Student: The target is a DUF3060 domain-containing protein from Mycobacteriaceae, possibly just one domain of it: MVTAPAAHAIYGDTHIVGQGIRQTVDCNDATLYVLGSQNIINVVGSCWAITVQGSSNTIIADTVVNDITVYGIDQTVFFHNGEPALIDRGRELGMANRLQRVPA

The starting binder is a nanobody: QVQLQESGGGLVQAGGSLRLSCAASGITSSDYIMAWYRQTPGKQRERIAIIAIKGVTFYVDSVKGRFTISRDDAKNTMYLQMNSLIPEDTAVYYCNLVILGRRDVDDFWGRGTQVTVSS

Predicted complex (target, then binder):
Amino acid sequence: MVTAPAAHAIYGDTHIVGQGIRQTVDCNDATLYVLGSQNIINVVGSCWAITVQGSSNTIIADTVVNDITVYGIDQTVFFHNGEPALIDRGRELGMANRLQRVPA
Amino acid sequence: QVQLQESGGGLVQAGGSLRLSCAASGITSSDYIMAWYRQTPGKQRERIAIIAIKGVTFYVDSVKGRFTISRDDAKNTMYLQMNSLIPEDTAVYYCNLVILGRRDVDDFWGRGTQVTVSS
Repeated sequence: MVTAPAAHAIYGDTHIVGQGIRQTVDCNDATLYVLGSQNIINVVGSCWAITVQGSSNTIIADTVVNDITVYGIDQTVFFHNGEPALIDRGRELGMANRLQRVPA
Repeated sequence: QVQLQESGGGLVQAGGSLRLSCAASGITSSDYIMAWYRQTPGKQRERIAIIAIKGVTFYVDSVKGRFTISRDDAKNTMYLQMNSLIPEDTAVYYCNLVILGRRDVDDFWGRGTQVTVSS
């Protein structure tokens, strides 16, 4: 199986860890990690990648370059630009997630 | 102050239809998304339909094909058309609005409207 490329050593990755967080962040060309539940994160600027773990998180992103990867259930990632690989590890386990491009 | 008001709930026989409305007031931003949630006693609130800024819609599998979300931007009102209702659709339905700010994300909720589907 093709694996993701070796992680880019991009300084300053953003980590959001918690429950019910409501925040706007800038990826600053790095990776956004979201771990938890019921977070709603608005992401401005460009992300190399977005990884979401947990349940019922919602991410609205601008540009994502490499990949969007989700683990868990009821995760929603909307993005406006880029051609990221969309990797939904929950779907293989029958868990509903939504990874989709939407207009800005 | 953003305020959301749901209407259109009630009692309906299985197989019937209802149309829910959610009127929003006090909105000063154009960057928002809206959704319908529902909740039955003892369970967590479930997001069943989403409508994004440009009208792109998403539904959970249990309502896909039966429910239709829409919005009227001139009236700042969102709708949920519910067809082919079944008793499992019985719940309190909540309107949700999420504002995507430069620094913060704020979400707002209506009071909820009861939908009861009798067999």

Numbering each chain sequentially, how do they sit together?

Tutor: All structures and binding effects here are computed, and none is measured. The binder lies mostly against the target's strands. In CDR3, L100 packs against target N42 and I60, V98 against target I40, and V105 against target R22, Q23, I40 and N42. Binder D107 forms a salt bridge with target R22, while the backbones of binder G101 and R103 hydrogen-bond to target T24.

In CDR1, I33 touches target I60. In CDR2, I50 and F58 meet target F78, with F58 also reaching target R98, Q100 and V102. Framework R47 hydrogen-bonds to target T58 and T76.

Student: What happens with L to A at position 100 and D to S at position 107?

Tutor: That is expected to hurt badly, and no reliable pose emerges. Alanine is probably too short to cover target N42 and I60, and serine cannot form the salt bridge to target R22. Either loss could be responsible.

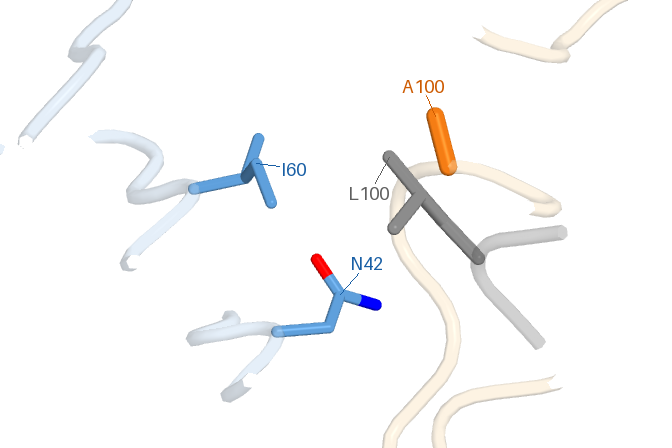
L to A at position 100, overlaid on the earlier pose near target N42 and I60, with the old side chain gray, the new orange and the target blue. Throughout, dashed lines are the polar contacts of just the one model drawn; some don't hold up in repeat predictions, and the text doesn't count them.

Student: And I to V at position 50 with D to P at position 107?

Tutor: The pair is predicted to impair binding severely, leaving the placement uncertain. Valine offers target F78 less surface, while proline removes the charge facing target R22 and constrains the backbone.

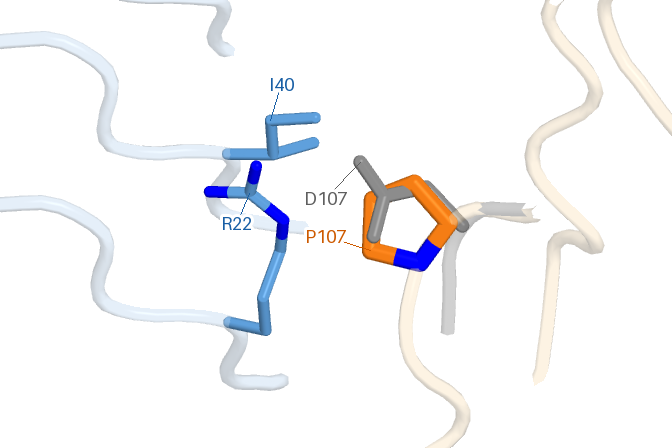
D to P at position 107, overlaid on the earlier pose near target R22 and I40.

Student: What about G to S at position 101 and R to Q at position 102?

Tutor: This underperforms in silico. S101 keeps the backbone hydrogen bonds to target T24 and N42, and Q102 only grazes the target, as arginine does. However, binder R103 loses its backbone bond to T24, perhaps because the loop relies on glycine's flexibility.

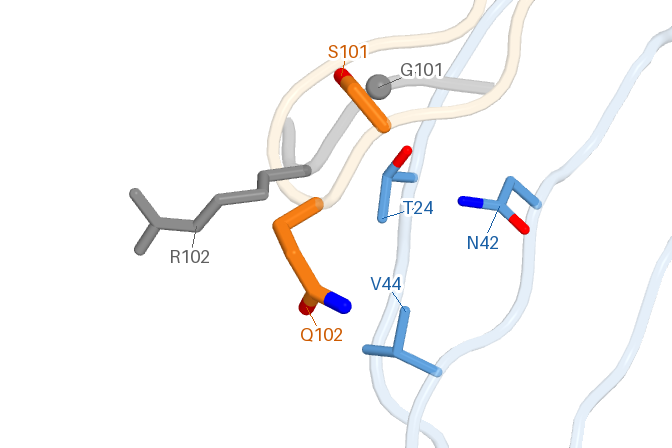
G to S at position 101 and R to Q at position 102, with target T24, N42 and V44.

Student: How does I to N at position 53 fare?

Tutor: It is expected to help, and becomes the running best. Neither residue steadily touches the target, and binder K54 loses its contact with target A104, so the contacts don't explain the gain. A polar side chain may simply suit this CDR2 position.

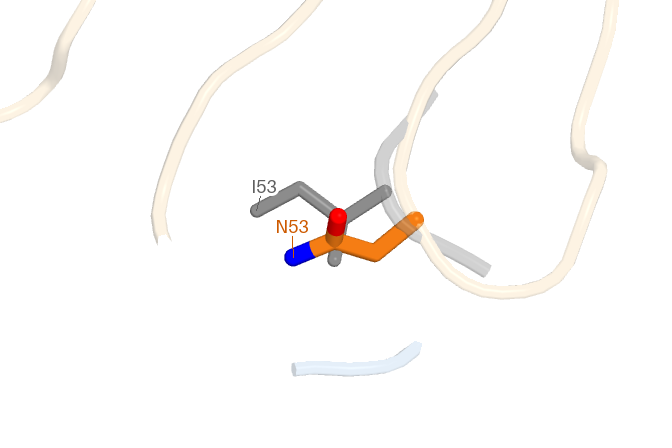
I to N at position 53, with no target residue close enough to draw.

Student: Building on that, L to I at position 100 and R to Y at position 102?

Tutor: This step is expected to reduce affinity sharply. I100 still meets target N42 and I60, and Y102 merely brushes target T24. Binder V105 loses target Q23, while binder D107 gains target I40. Isoleucine's branching near the backbone may shift CDR3, though tyrosine could contribute.

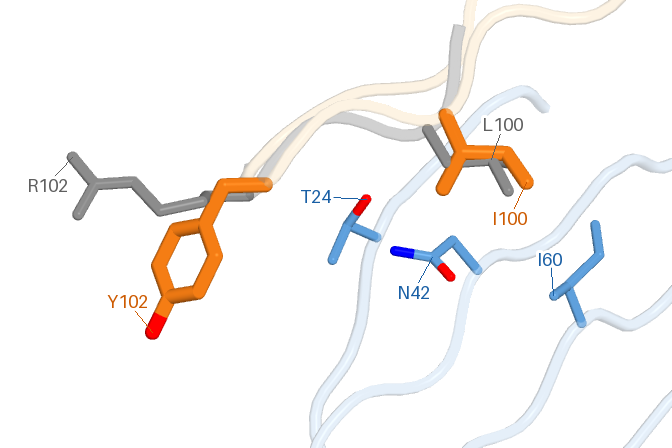
L to I at position 100 and R to Y at position 102, with target T24, N42 and I60.

Student: Suppose L to I at position 100 comes with V to L at position 105?

Tutor: That underperforms heavily in silico, with no dependable pose. V105 nestles among target R22, Q23, I40 and N42, where leucine may be too long. With isoleucine present again, the cause stays ambiguous.

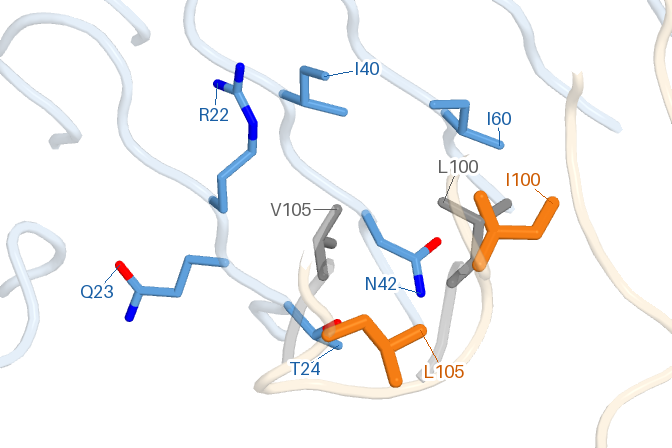
V to L at position 105 and L to I at position 100, overlaid on the earlier pose near target R22, Q23, T24, I40, N42 and I60.

Student: And R to S at position 102 alone?

Tutor: Predicted binding is essentially unchanged, so the running best stays. Both residues only skim target T24, suggesting that arginine's length and charge add little here.

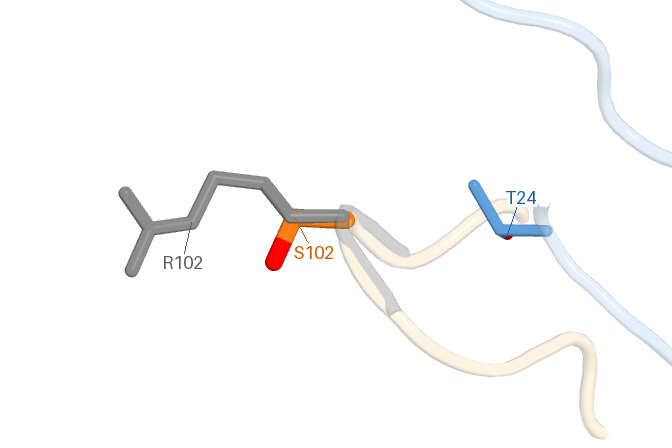
R to S at position 102, with target T24.

Student: What of R to K at position 102 with V to F at position 105?

Tutor: Together they are predicted to impair binding greatly, and the pose becomes unreliable. Since position 102 tolerates serine, I suspect the phenylalanine, whose ring could crowd the space around target I40 and N42.

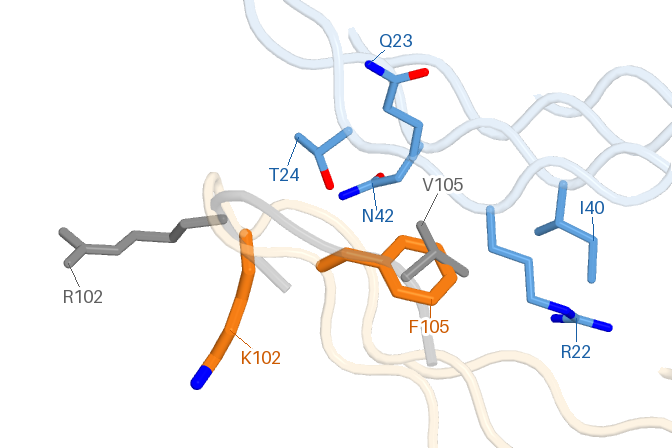
V to F at position 105 and R to K at position 102, with target R22, Q23, T24, I40 and N42.

Student: How about I to V at position 50 and L to K at position 100?

Tutor: These are expected to hurt a great deal, yielding no trustworthy complex. Lysine brings a charge to where leucine covers the hydrophobic target I60, and valine may weaken packing against target F78.

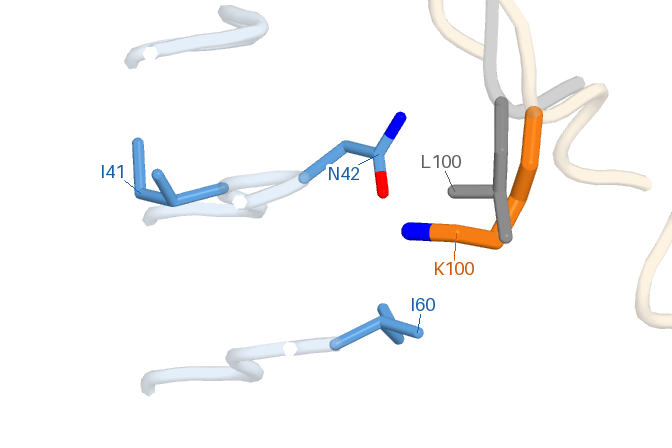
L to K at position 100, overlaid on the earlier pose near target I41, N42 and I60.

Student: What does I to A at position 33 do?

Tutor: It is expected to reduce affinity steeply, and the binder finds no convincing placement. This lone edit shows that the predictions depend on I33, probably because it covers target I60 or supports the neighboring loops.

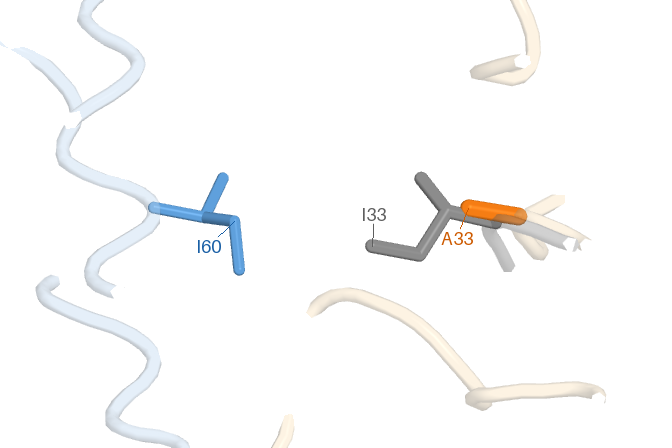
I to A at position 33, overlaid on the earlier pose near target I60.

Student: And I to R at position 33 with I to F at position 50?

Tutor: That falls far short of the running best in silico, without a credible pose. Arginine puts a charge beside target I60, and phenylalanine may be too bulky against target F78.

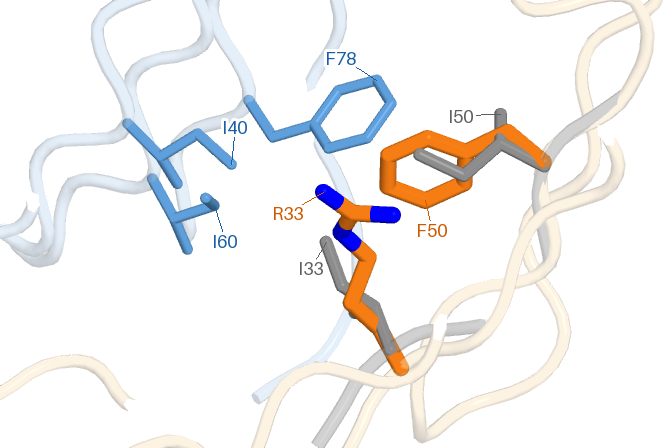
I to R at position 33 and I to F at position 50, overlaid on the earlier pose near target I40, I60 and F78.

Student: What comes of A to P at position 52 and R to K at position 102?

Tutor: This is predicted to improve binding, and both edits join N53 in the running best. Proline packs against target F78, whereas alanine makes no steady contact. Lysine still only brushes target T24. The added nonpolar contact is the likelier explanation, although proline is not tested alone.

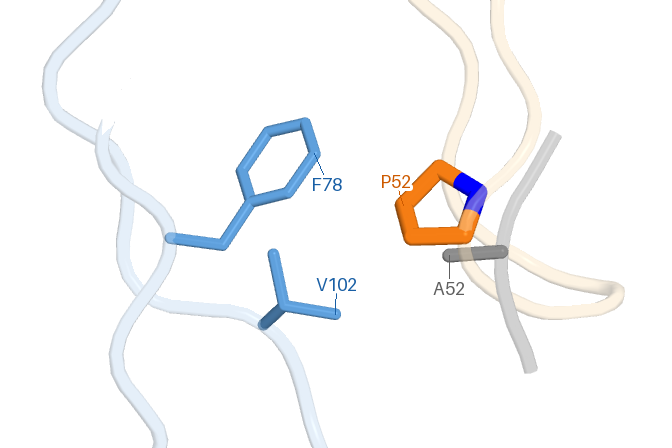
A to P at position 52, with target F78 and V102.

Student: From there, P to L at position 52 and K to R at position 102?

Tutor: They perform about equally in silico, so proline and lysine stay. Leucine touches target V102 as well as F78, but binder I33 loses target I60, which may offset that. Position 102 remains peripheral.

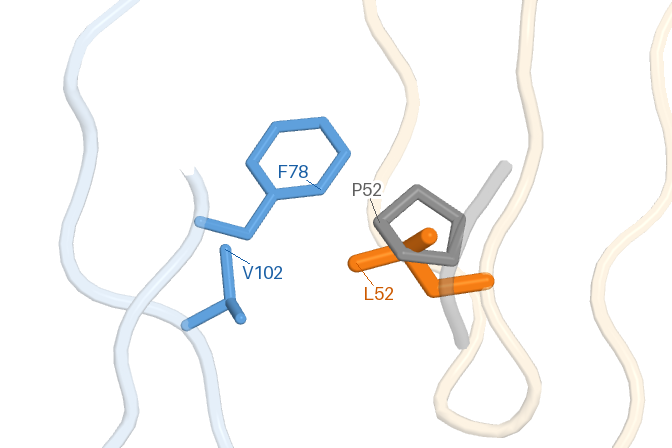
P to L at position 52, with target F78 and V102.

Student: What about R to Y at position 103 and D to F at position 107?

Tutor: The combination is expected to hurt severely, and its pose is unresolved. Binder R103 only grazes target T24 in the running best, so I suspect the loss of aspartate's salt bridge to target R22.

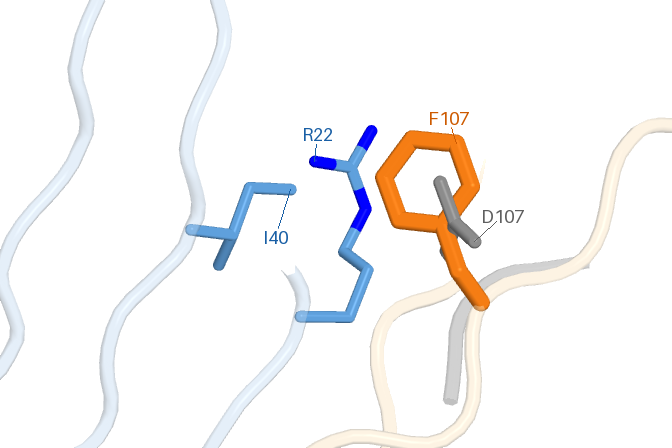
D to F at position 107, overlaid on the earlier pose near target R22 and I40.

Student: And F to Q at position 58?

Tutor: It is predicted to impair binding substantially. Glutamine keeps target R98 but loses target F78 and Q100, and the pose shifts. Binder I50 leaves F78 and binder R47 loses its bond to target T76, despite new contacts from binder R45 and V56. This spot seems to need a hydrophobic side chain.

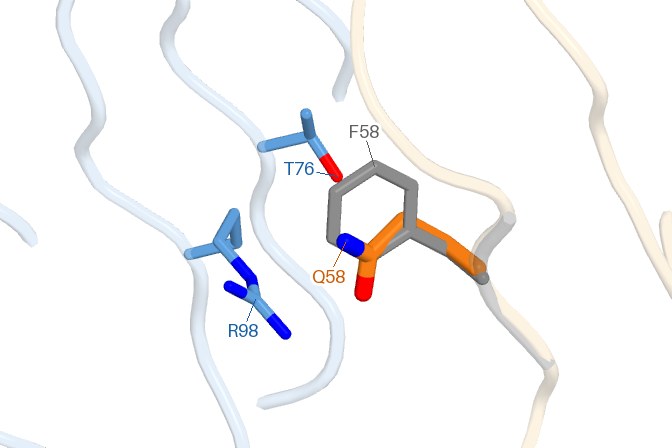
F to Q at position 58, with the old binder overlaid on the new pose near target T76 and R98.

Student: How do G to D at position 101 and D to Q at position 107 fare?

Tutor: They underperform by a wide margin in silico. D101 retains the backbone bonds to target T24 and N42. Q107 still packs against target R22 but forms no salt bridge, suggesting that charge matters there, though losing glycine may also cost something.

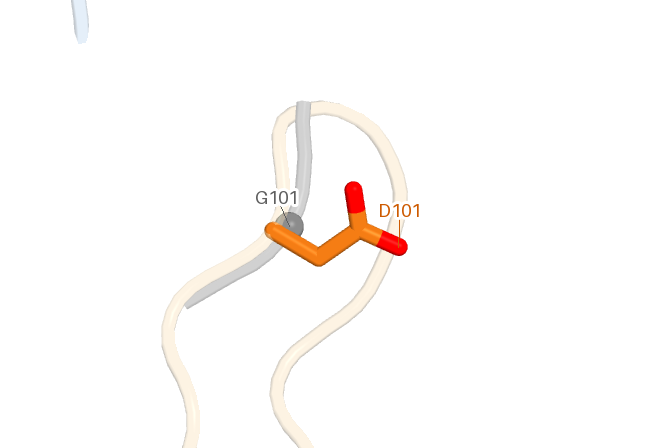
G to D at position 101, with no target residue close enough to draw.

Student: What about R to I at position 103 with D to S at position 107?

Tutor: Affinity is expected to drop sharply, with no settled pose. Again the charge opposite target R22 disappears, and isoleucine might also disturb the loop beside target T24.

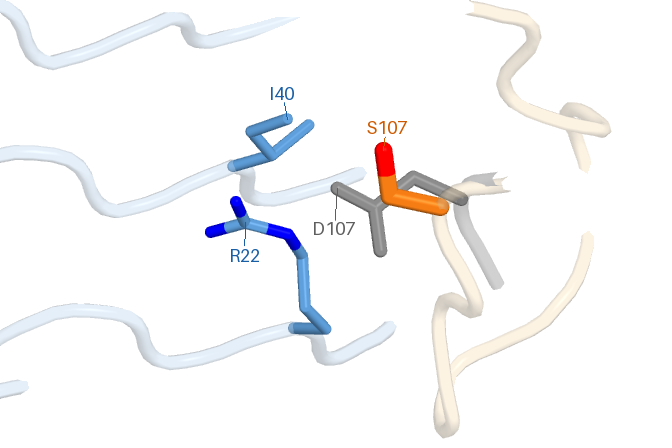
D to S at position 107, overlaid on the earlier pose near target R22 and I40.

Student: And G to N at position 55 with F to L at position 58?

Tutor: This step is expected to enhance affinity, and both edits enter the running best. Leucine keeps phenylalanine's contacts with target F78, R98 and Q100, consistent with hydrophobicity mattering more than a ring. Position 55 makes no steady contact either way. Binder K64 replaces binder R47 as the like charge near target R98. None of this clearly explains the gain or credits either edit.

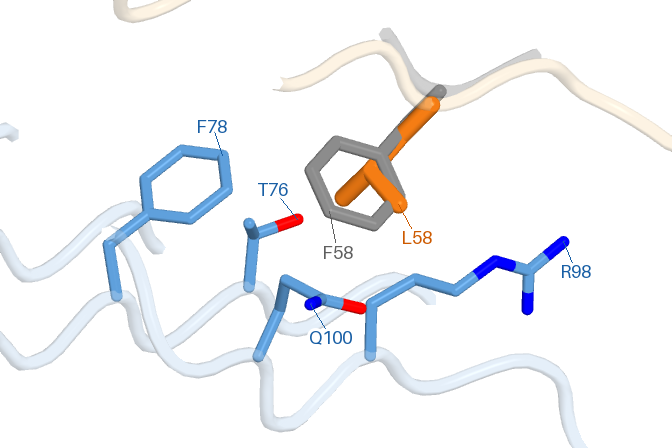
F to L at position 58, with target T76, F78, R98 and Q100.

Student: What happens with I to K at position 50 and D to S at position 104?

Tutor: That is predicted to impair binding strongly, leaving no reliable arrangement. Lysine probably suits the nonpolar face of target F78 poorly. Binder D104 bonds to target T24 through its backbone, so serine's effect is harder to judge.

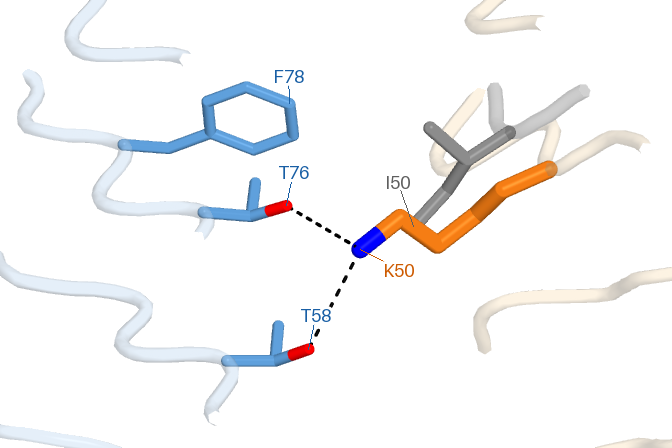
I to K at position 50, with target T58, T76 and F78.

Student: Which design comes out best overall?

Tutor: The one carrying P52, N53, N55, L58 and K102, which far outperforms the start in silico: QVQLQESGGGLVQAGGSLRLSCAASGITSSDYIMAWYRQTPGKQRERIAIIPNKNVTLYVDSVKGRFTISRDDAKNTMYLQMNSLIPEDTAVYYCNLVILGKRDVDDFWGRGTQVTVSS

In its confidently modelled interface, binder P52 packs against target F78 and V102, binder N53 hydrogen-bonds to the backbone of target P103, and binder D61 forms a salt bridge with target R98.

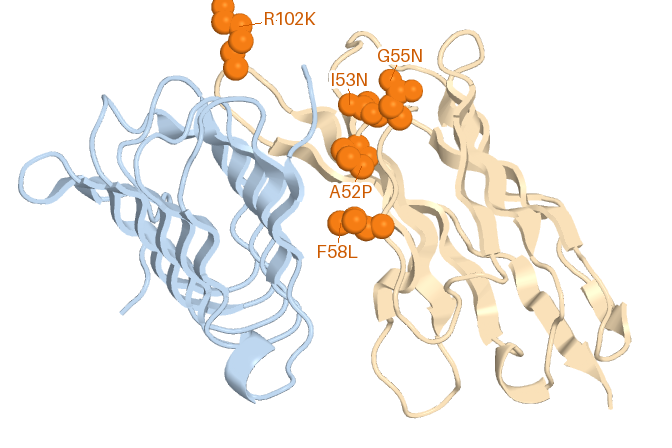
The whole final complex, with the target pale blue, the binder pale orange and side chains differing from the start as orange spheres.

Student: So what does this target want from a binder?

Tutor: The predictions favor moderately sized hydrophobic side chains over its strands: binder I33 and L100 on target I60, binder V105 beside target I40 and N42, and binder I50, P52 and L58 around target F78. They also favor aspartate at 107 facing target R22, glycine at 101 bonding to target T24 and N42, and asparagine at 53. Binder position 102 accepts serine, lysine or arginine.

The clearest things to avoid are alanine at 33 and glutamine at 58. Paired edits also argue, less directly, against reshaping or charging binder positions 50 and 100, enlarging 105, and removing the negative charge at 107.